The target was a DUF6968 domain-containing protein from Polyangium.

Target sequence: MKAKSKTPVKKLPPSWIAEREYTRLDVPGRVVVRIGCPEPDPIKSAHGEVWRCPLQIEGLDLTQIEDLRLDKDAPLFGYGVDSMDALKNAFRSIHVLLKRHGTPLRWERTQEETFGLPVQVPTGYGVEFDRRMEEVINAIDAAISERLRPFYEQMERYEARRKARKKPRTE

Starting nanobody (VHH), numbered sequentially along the chain: QVQLVESGGGLVQSGDSLRLSCTASGRTFGINLMGWYRQAPGKRRELVADITYSGRTNYADSVKGRFTISRDNTKDTVYLQMNSLKPEDTAVYYCNAFDLNQDEDYWGKGTQVTVSS

Modelled complex:
């Protein structure tokens, strides 16, 4: 019986649970971002238990971001006070890294140059702050919807007329 | 929110050594890069050394071989051992910390280092 020798994935934490692919708009190529399973940070902190959420960005040389001193292929994490906070911060860190790298990317679902990642809204200031932030977000969404209303109404009229022409006349 | 407190500055003679310390407090677990900058009167603030959470170091050419940066992640503290000090090292030394998760830089108030001939 031979003892199993694990060949670990040296640069990557355990299994990935989410990913997204982008097309580079500067040169031919693709970029893939990945999120792993949040886990307790093995390094003790002065502030108690800390969680980390693995993340990866494939297809970009992150060492090109001068101010960050990132190692090629070194594991990256979002950190937080619990697993959910770490996961949220992993998304935030991906957003920061993509933005600072500055390579134009297209997420195929949108046909637009976009990362398709949520904009960070501060949390932890209590429910009154959260409510006010939601009011601001809803107001922006309403303004956008109002600007787009004539376009959607035009499309609805077009679709209605198309369906009416296809119906046979019955008496 | 993170606050940085430096210590260890002072007046020394050329050729002497000093050790600077900087301790971070607050929500420090997102800090992935800590370092030291310095600013002499009438000059721009310049990087002296930085160190990543994993321990990888970087030094300005003017201090290589003389200065050593180290980091104790269990204490959220970064150290700068400055050997063979020269009058040209005279400056206010500032601690810096960067939190990738929040995309924010934090700065200490600085500590004066003066090297006389």
């Amino acid at each position: 019986m031979k003892a199993k020798s694990k060949t670990p994935v040296k640069k990557l934490p355990p299994s990935w649970i989410a990913e997204r692919e982008y097309t580079r708009l500067d040169v031919p190529g693709r970029v893939v971002v990945r999120i792993g399973c949040p886990e307790p940070d093995p390094i003790k902190s002065a502030h108690g238990e800390v969680w980390r959420c693995p993340l990866q960005i494939e297809g970009l040389d992150l060492t090109q971001i001068e101010d960050l001193r990132l190692d090629k292929d070194a594991p990256l994490f979002g950190y937080g006070v619990d697993s959910m906070d770490a996961l949220k911060n992993a998304f935030r860190s991906i957003h920061v890294l993509l933005k600072r790298h500055g390579t134009p990317l297209r997420w195929e679902r949108t046909q637009e140059e976009t990362f398709g990642l949520p904009v960070q809204v501060p949390t932890g200031y209590g429910v009154e702050f959260d409510r006010r932030m939601e009011e601001v977000i809803n107001a922006i969404d309403a303004a956008i919807s109002e600007r787009l209303r004539p376009f959607y109404e035009q499309m609805e009229r077009y679709e209605a007329r198309r369906k009416a022409r296809k119906k046979p006349r019955t008496e | 929110q993170v606050q940085l407190v430096e210590s260890g500055g002072g007046l020394v003679q050329s050729g002497d050594s000093l050790r600077l310390s900087c301790t971070a407090s607050g929500r420090t677990f997102g800090i992935n890069l800590m370092g030291w900058y310095r600013q002499a009167p009438g000059k721009r603030r310049e990087l002296v050394a930085d160190i990543t959470y994993s321990g990888r170091t970087n030094y300005a050419d003017s201090v290589k071989g003389r200065f050593t940066i180290s980091r104790d992640n269990t204490k959220d503290t970064v150290y700068l051992q400055m050997n063979s000090l020269k009058p040209e090292d005279t400056a206010v030394y500032y601690c810096n910390a960067f939190d990738l998760n929040q995309d924010e830089d934090y700065w200490g108030k600085g500590t004066q280092v003066t090297v006389s001939s």

All structures and binding outcomes here were computed, and none was measured.

After F98N, predicted affinity for the target was lower than that of the starting design. F98, in the binder's CDR3, had rested against target L68 and R100, whereas asparagine only grazed them. A hydrogen bond from binder T28 to target H47 also disappeared. A leucine and the long stem of an arginine offer a greasy surface, which a phenyl ring probably covered better than a short amide could. The starting design remained the current lead.

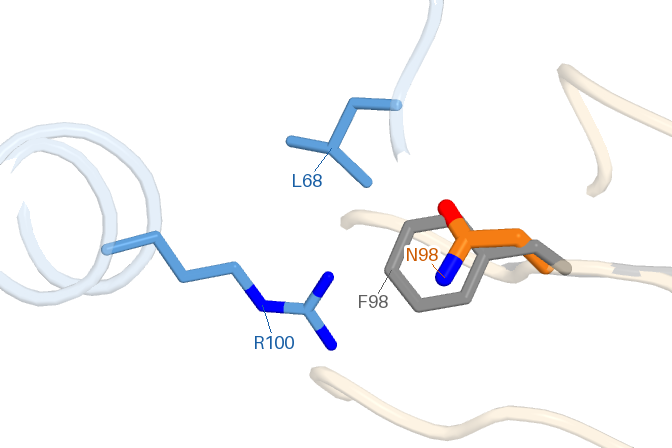
F98N beside target L68 and R100, with the old side chain in gray, the new one in orange and the target's residues in blue. Here and below, any dashes link polar atoms that lie close in one sampled model; a bond that most other predictions lack is treated as absent in the text.

In the modelling, Y53L appeared to be neutral. The binder's CDR2 tyrosine had lain against target I43, and the leucine gave that up for a glancing contact with target Y79. The ring's contact with I43 therefore seemed to contribute little in this background. The substitution was not kept.

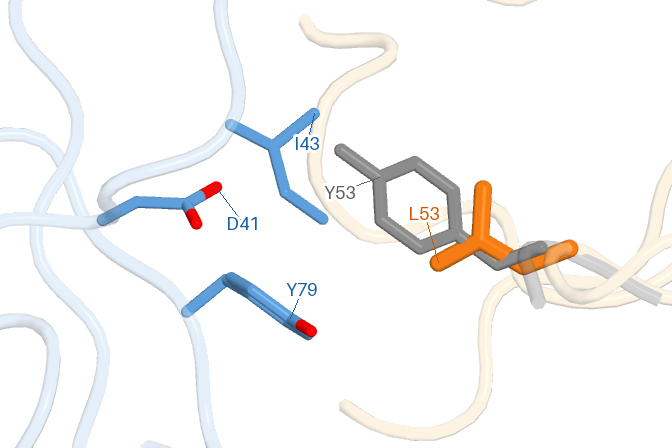
Y53L with target D41, I43 and Y79.

The computed expectation was that N32H strengthened binding. N32, in the binder's CDR1, had only brushed target L68 and L70, but histidine formed a hydrogen bond to the backbone of L68. Elsewhere, binder Y53 settled against target Y79, and binder framework residue T74 made a backbone-to-backbone hydrogen bond with target A46. The imidazole probably placed a polar group where the shorter asparagine could not. This mutant became the current lead.

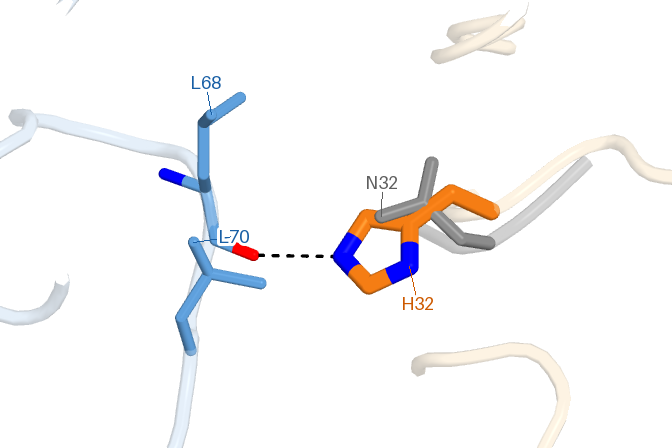
N32H with target L68 and L70.

Y53R+N58G+N101Y was flagged as probably tighter than the current lead in the prediction. In the binder's CDR2, R53 stayed against target Y79 but lacked the tyrosine's contact with target I43 and its hydrogen bond to target D41. G58 largely withdrew from target R69, which the asparagine had touched. In CDR3, Y101 preserved the asparagine's hydrogen bond to the target Y79 backbone, its contact with target N89 and the bond from its own backbone to target R92. It lost a hydrogen bond to target S93 but now also leaned on R92, while binder H32 drew closer to target L68.

Tyrosine can cover an arginine while still offering a polar group, which might explain the gain, but none of the substitutions was tested alone. All three were carried forward in the new lead.

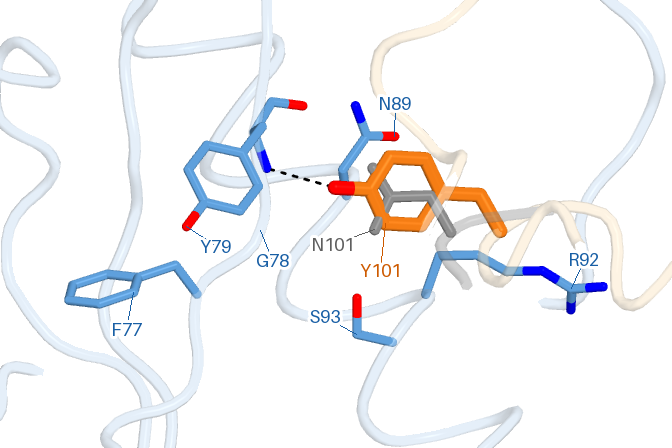
N101Y with target F77, G78, Y79, N89, R92 and S93.

After D50W+R56K+L100E, predicted affinity was much lower. The mutant could not be placed reliably on the target, so only the old contacts offered clues. In the binder's CDR2, D50 had formed a salt bridge with target R69, and R56 had lain along target R69 and D71, pairing with the latter's charge. In CDR3, L100 had covered target S93, V96 and L97. Replacing an acid with a bulky ring and putting a charge on a largely nonpolar helix face were both plausible causes, though their effects could not be separated from that of the milder R56K. The lead was unchanged.

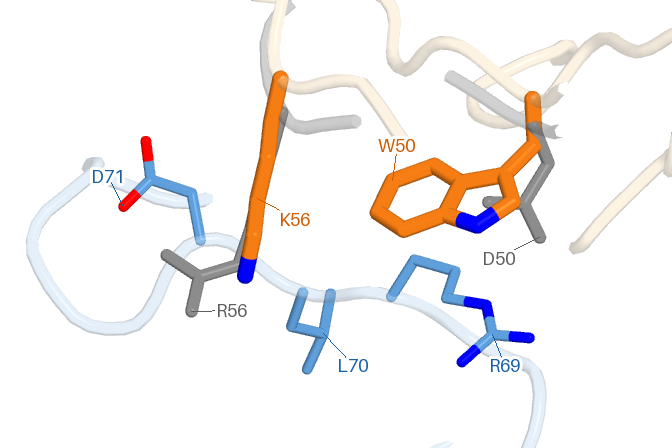
R56K and D50W with target R69, L70 and D71.

T57S appeared to make no difference to computed binding. Both threonine and serine at this binder CDR2 position only skimmed target R69, so the methyl group that was removed probably had little to do at the interface. The lead kept T57.

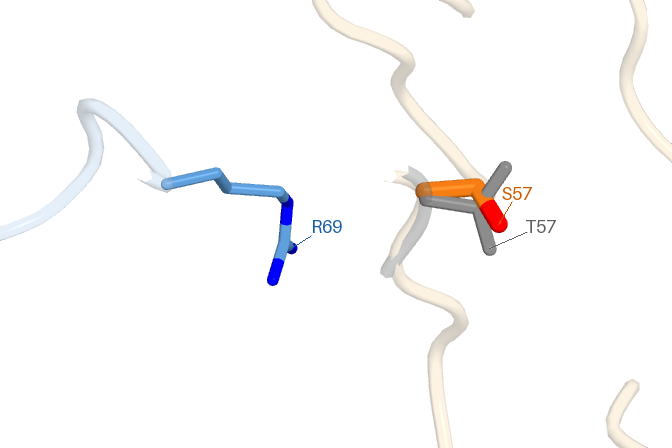
T57S with target R69.

The best guess from the modelling was that T52D weakened binding. The binder's CDR2 threonine had sat against target R69, while aspartate held no consistent contact with the target. In the binder framework, the backbone bond to target A46 moved from T74 to N73, and T74 met target K44. An acid near an arginine can look attractive, but no new salt bridge formed. R69 was already paired with binder D50, and the close fit of threonine was probably worth more than another charge. T52 stayed.

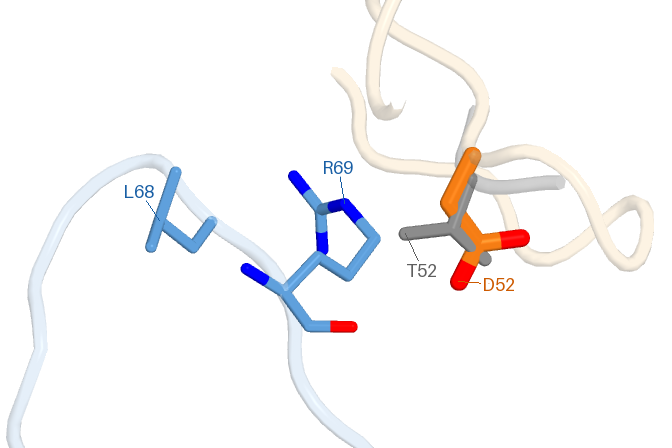
T52D with target L68 and R69.

R53H was flagged as likely to bind more loosely than the current lead, according to the prediction. The binder's arginine had stretched along target Y79, but histidine made no lasting contact, and the backbone bond between binder T74 and target A46 was lost. Histidine is shorter and mostly uncharged, so it may have lacked the reach or the cationic attraction to the tyrosine ring. Since leucine had earlier stood in for tyrosine here with only a faint contact, the position's needs may have depended on the rest of the design. R53 was retained.

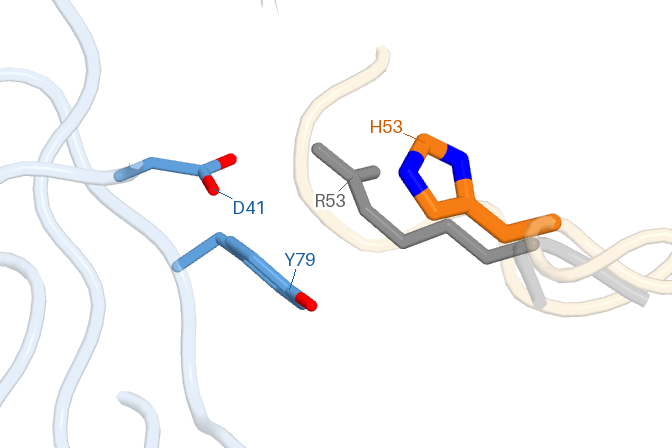
R53H with target D41 and Y79.

After D103I, the expected affinity fell sharply. D103, in the binder's CDR3, had formed salt bridges with target K99 and R100 and rested on target V96. Isoleucine lost all of this and only grazed target Q120. A new salt bridge between binder R53 and target D41 did not make up the difference. Because this was a single substitution, it gave good grounds to infer that the basic part of the target helix favored an acidic partner. The mutant was dropped.

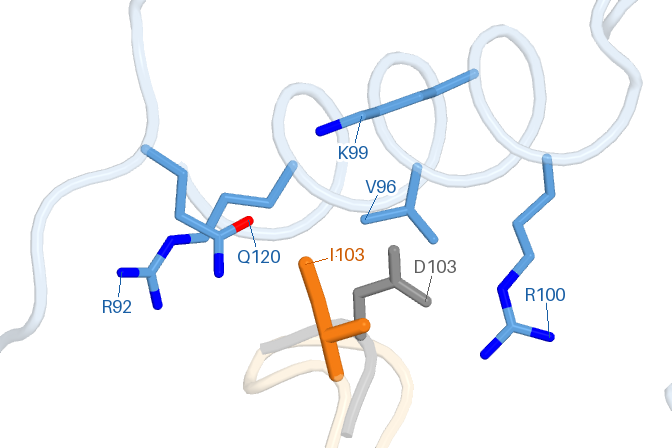
D103I with target R92, V96, K99, R100 and Q120.

In the calculations, L33Q+D50S+L100R appeared to compromise binding severely. In the binder's CDR1, Q33 exchanged the leucine's contact with target R69 for one with target L68, and hydrogen-bonded to the backbone of target D67 and R69. Binder S50 lost the salt bridge to R69 and hardly reached it. Binder R100 stayed on target S93 and V96 and added hydrogen bonds to S93 and the target F77 backbone, but left target L97. Elsewhere, binder D105 paired with target R100, the bond to target A46 passed from binder T74 to N73, and binder H32 shifted from target L68 to target Y79, losing its hydrogen bond.

The new polar contacts apparently could not replace what was lost. Like D50W+R56K+L100E, this mutant removed both binder D50 and L100, which cast suspicion on those changes without isolating either. The lead stood.

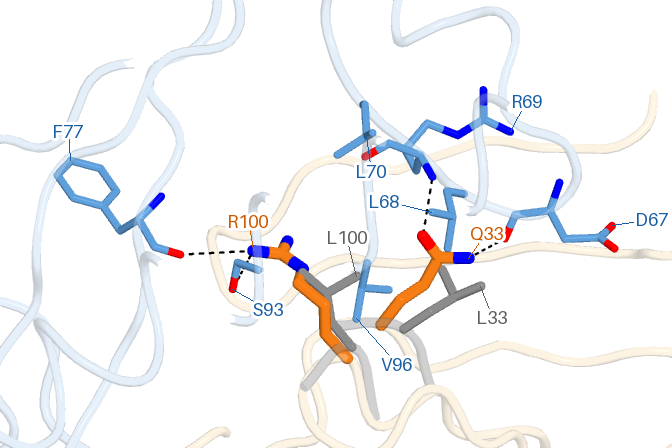
L100R and L33Q with target D67, L68, R69, L70, F77, S93 and V96.

The computed expectation was that Y101W weakened binding. The binder's tryptophan still touched target N89, but it lost the tyrosine's hydrogen bond to the target Y79 backbone and both the close contact and the hydrogen bond with target R92. Binder R53 again gained a salt bridge to target D41. Asparagine and tyrosine had each bonded to the Y79 backbone, so the site seemed to need a suitably placed polar group, which the larger indole did not supply. Y101 was kept.

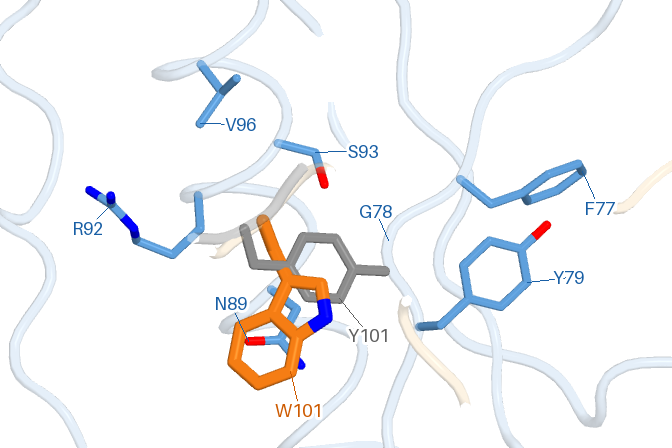
Y101W with target F77, G78, Y79, N89, R92, S93 and V96.

F29I was flagged as a probable gain in predicted affinity over the current lead. The binder's CDR1 phenylalanine had covered target V50, Y79, G80 and V81, and isoleucine held all of these except V81. Meanwhile binder R53 formed a salt bridge with target D41, binder N73 made a backbone bond with target A46, and binder T74 came against target K44. A smaller hydrophobic side chain may have let the neighboring loops settle closer. Each of those added contacts had also appeared in poorer mutants, however, so they did not fully explain the result. This mutant became the lead.

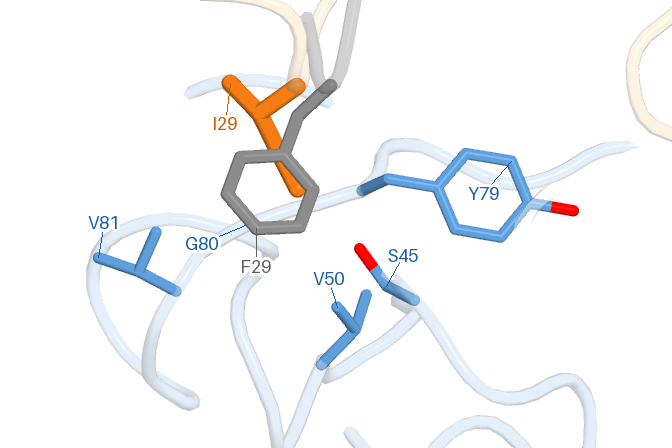
F29I with target S45, V50, Y79, G80 and V81.

After T57K+G58W+Y101W, modelled affinity was lower. In the binder's CDR2, K57 lost the threonine's faint contact with target R69, while W58 lay against that arginine, which glycine had scarcely reached. Binder W101 touched target N89 and R92 but again lacked the hydrogen bonds to R92 and the target Y79 backbone. Binder I29 shifted from target Y79 toward target V81. Y101W had already been unfavorable alone and could have accounted for the decline, leaving the effects of the other two uncertain. None was adopted.

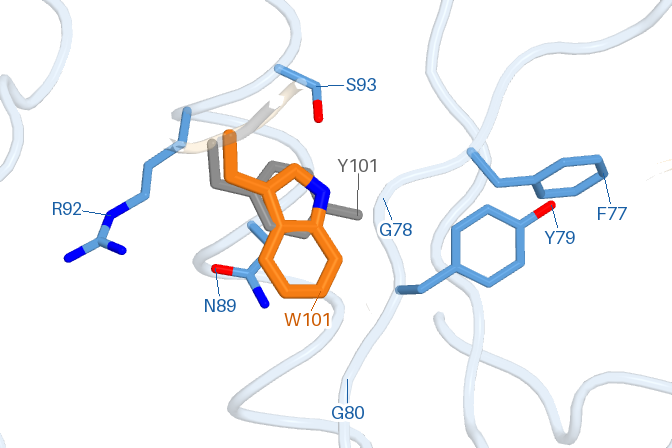
Y101W with target F77, G78, Y79, G80, N89, R92 and S93.

H32W appeared neutral for predicted binding. The binder's tryptophan kept the histidine's contact with target L68 and the hydrogen bond to its backbone, and extended onto target L70. Both rings carry an NH group, and the matching outcomes suggested that the shared hold on L68 mattered more than extra surface. The lead retained H32.

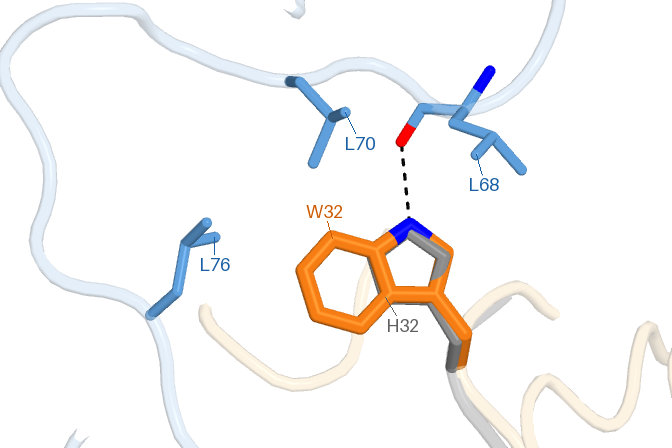
H32W with target L68, L70 and L76.

The best guess from the calculations was that G26Y weakened binding. Neither glycine nor tyrosine at this binder CDR1 position engaged the target consistently, so direct contacts did not explain the result. The backbone bond between binder N73 and target A46 was lost. Glycine permits backbone angles that other residues disfavor, and replacing it may have disturbed the loop. G26 stayed.

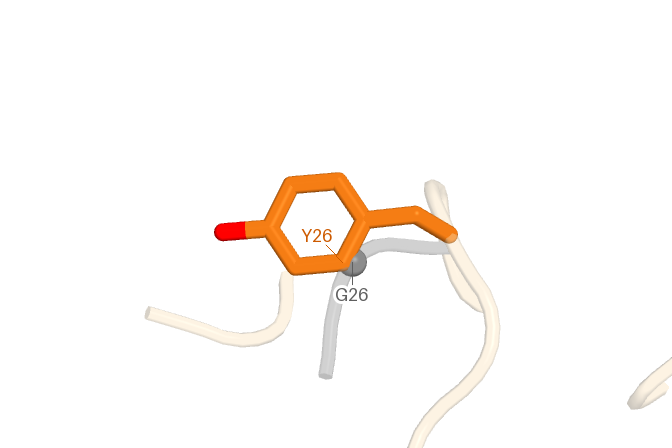
G26Y, with no target residue close enough to be drawn.

The best design overall was the lead carrying F29I+N32H+Y53R+N58G+N101Y. It was predicted to bind far better than the starting nanobody, with moderate confidence in the modelled interface.

Final sequence: QVQLVESGGGLVQSGDSLRLSCTASGRTIGIHLMGWYRQAPGKRRELVADITRSGRTGYADSVKGRFTISRDNTKDTVYLQMNSLKPEDTAVYYCNAFDLYQDEDYWGKGTQVTVSS

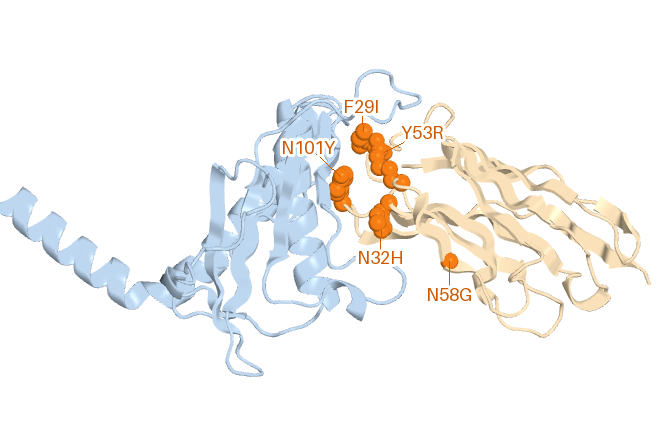
The whole final complex, with the target in pale blue, the binder in pale orange and the side chains that differ from the start as orange spheres.

Taken together, the predictions favored a binder that met the target's helix with CDR3: an acid at binder position 103 for target K99 and R100, a phenyl ring at 98 against target L68 and R100, and a tyrosine at 101 that touched target N89 and R92 while bonding to the target Y79 backbone. In CDR1 they favored isoleucine over phenylalanine at 29, on target V50, Y79 and G80, and a hydrogen-bonding ring at 32 for the target L68 backbone. In CDR2 they favored threonine at 52 against target R69, and arginine over histidine at 53, beside target Y79 and D41. Binder L100 on the helix, L33 and D50 at target R69, and R56 at target D71 also looked worth preserving, though they were only changed in combination.

The predictions disfavored a hydrophobic residue at binder position 103, a small amide at 98, an extra acid at 52, tryptophan at 101 and tyrosine in place of the glycine at 26. They also argued against trading established salt bridges and hydrophobic contacts for new hydrogen bonds.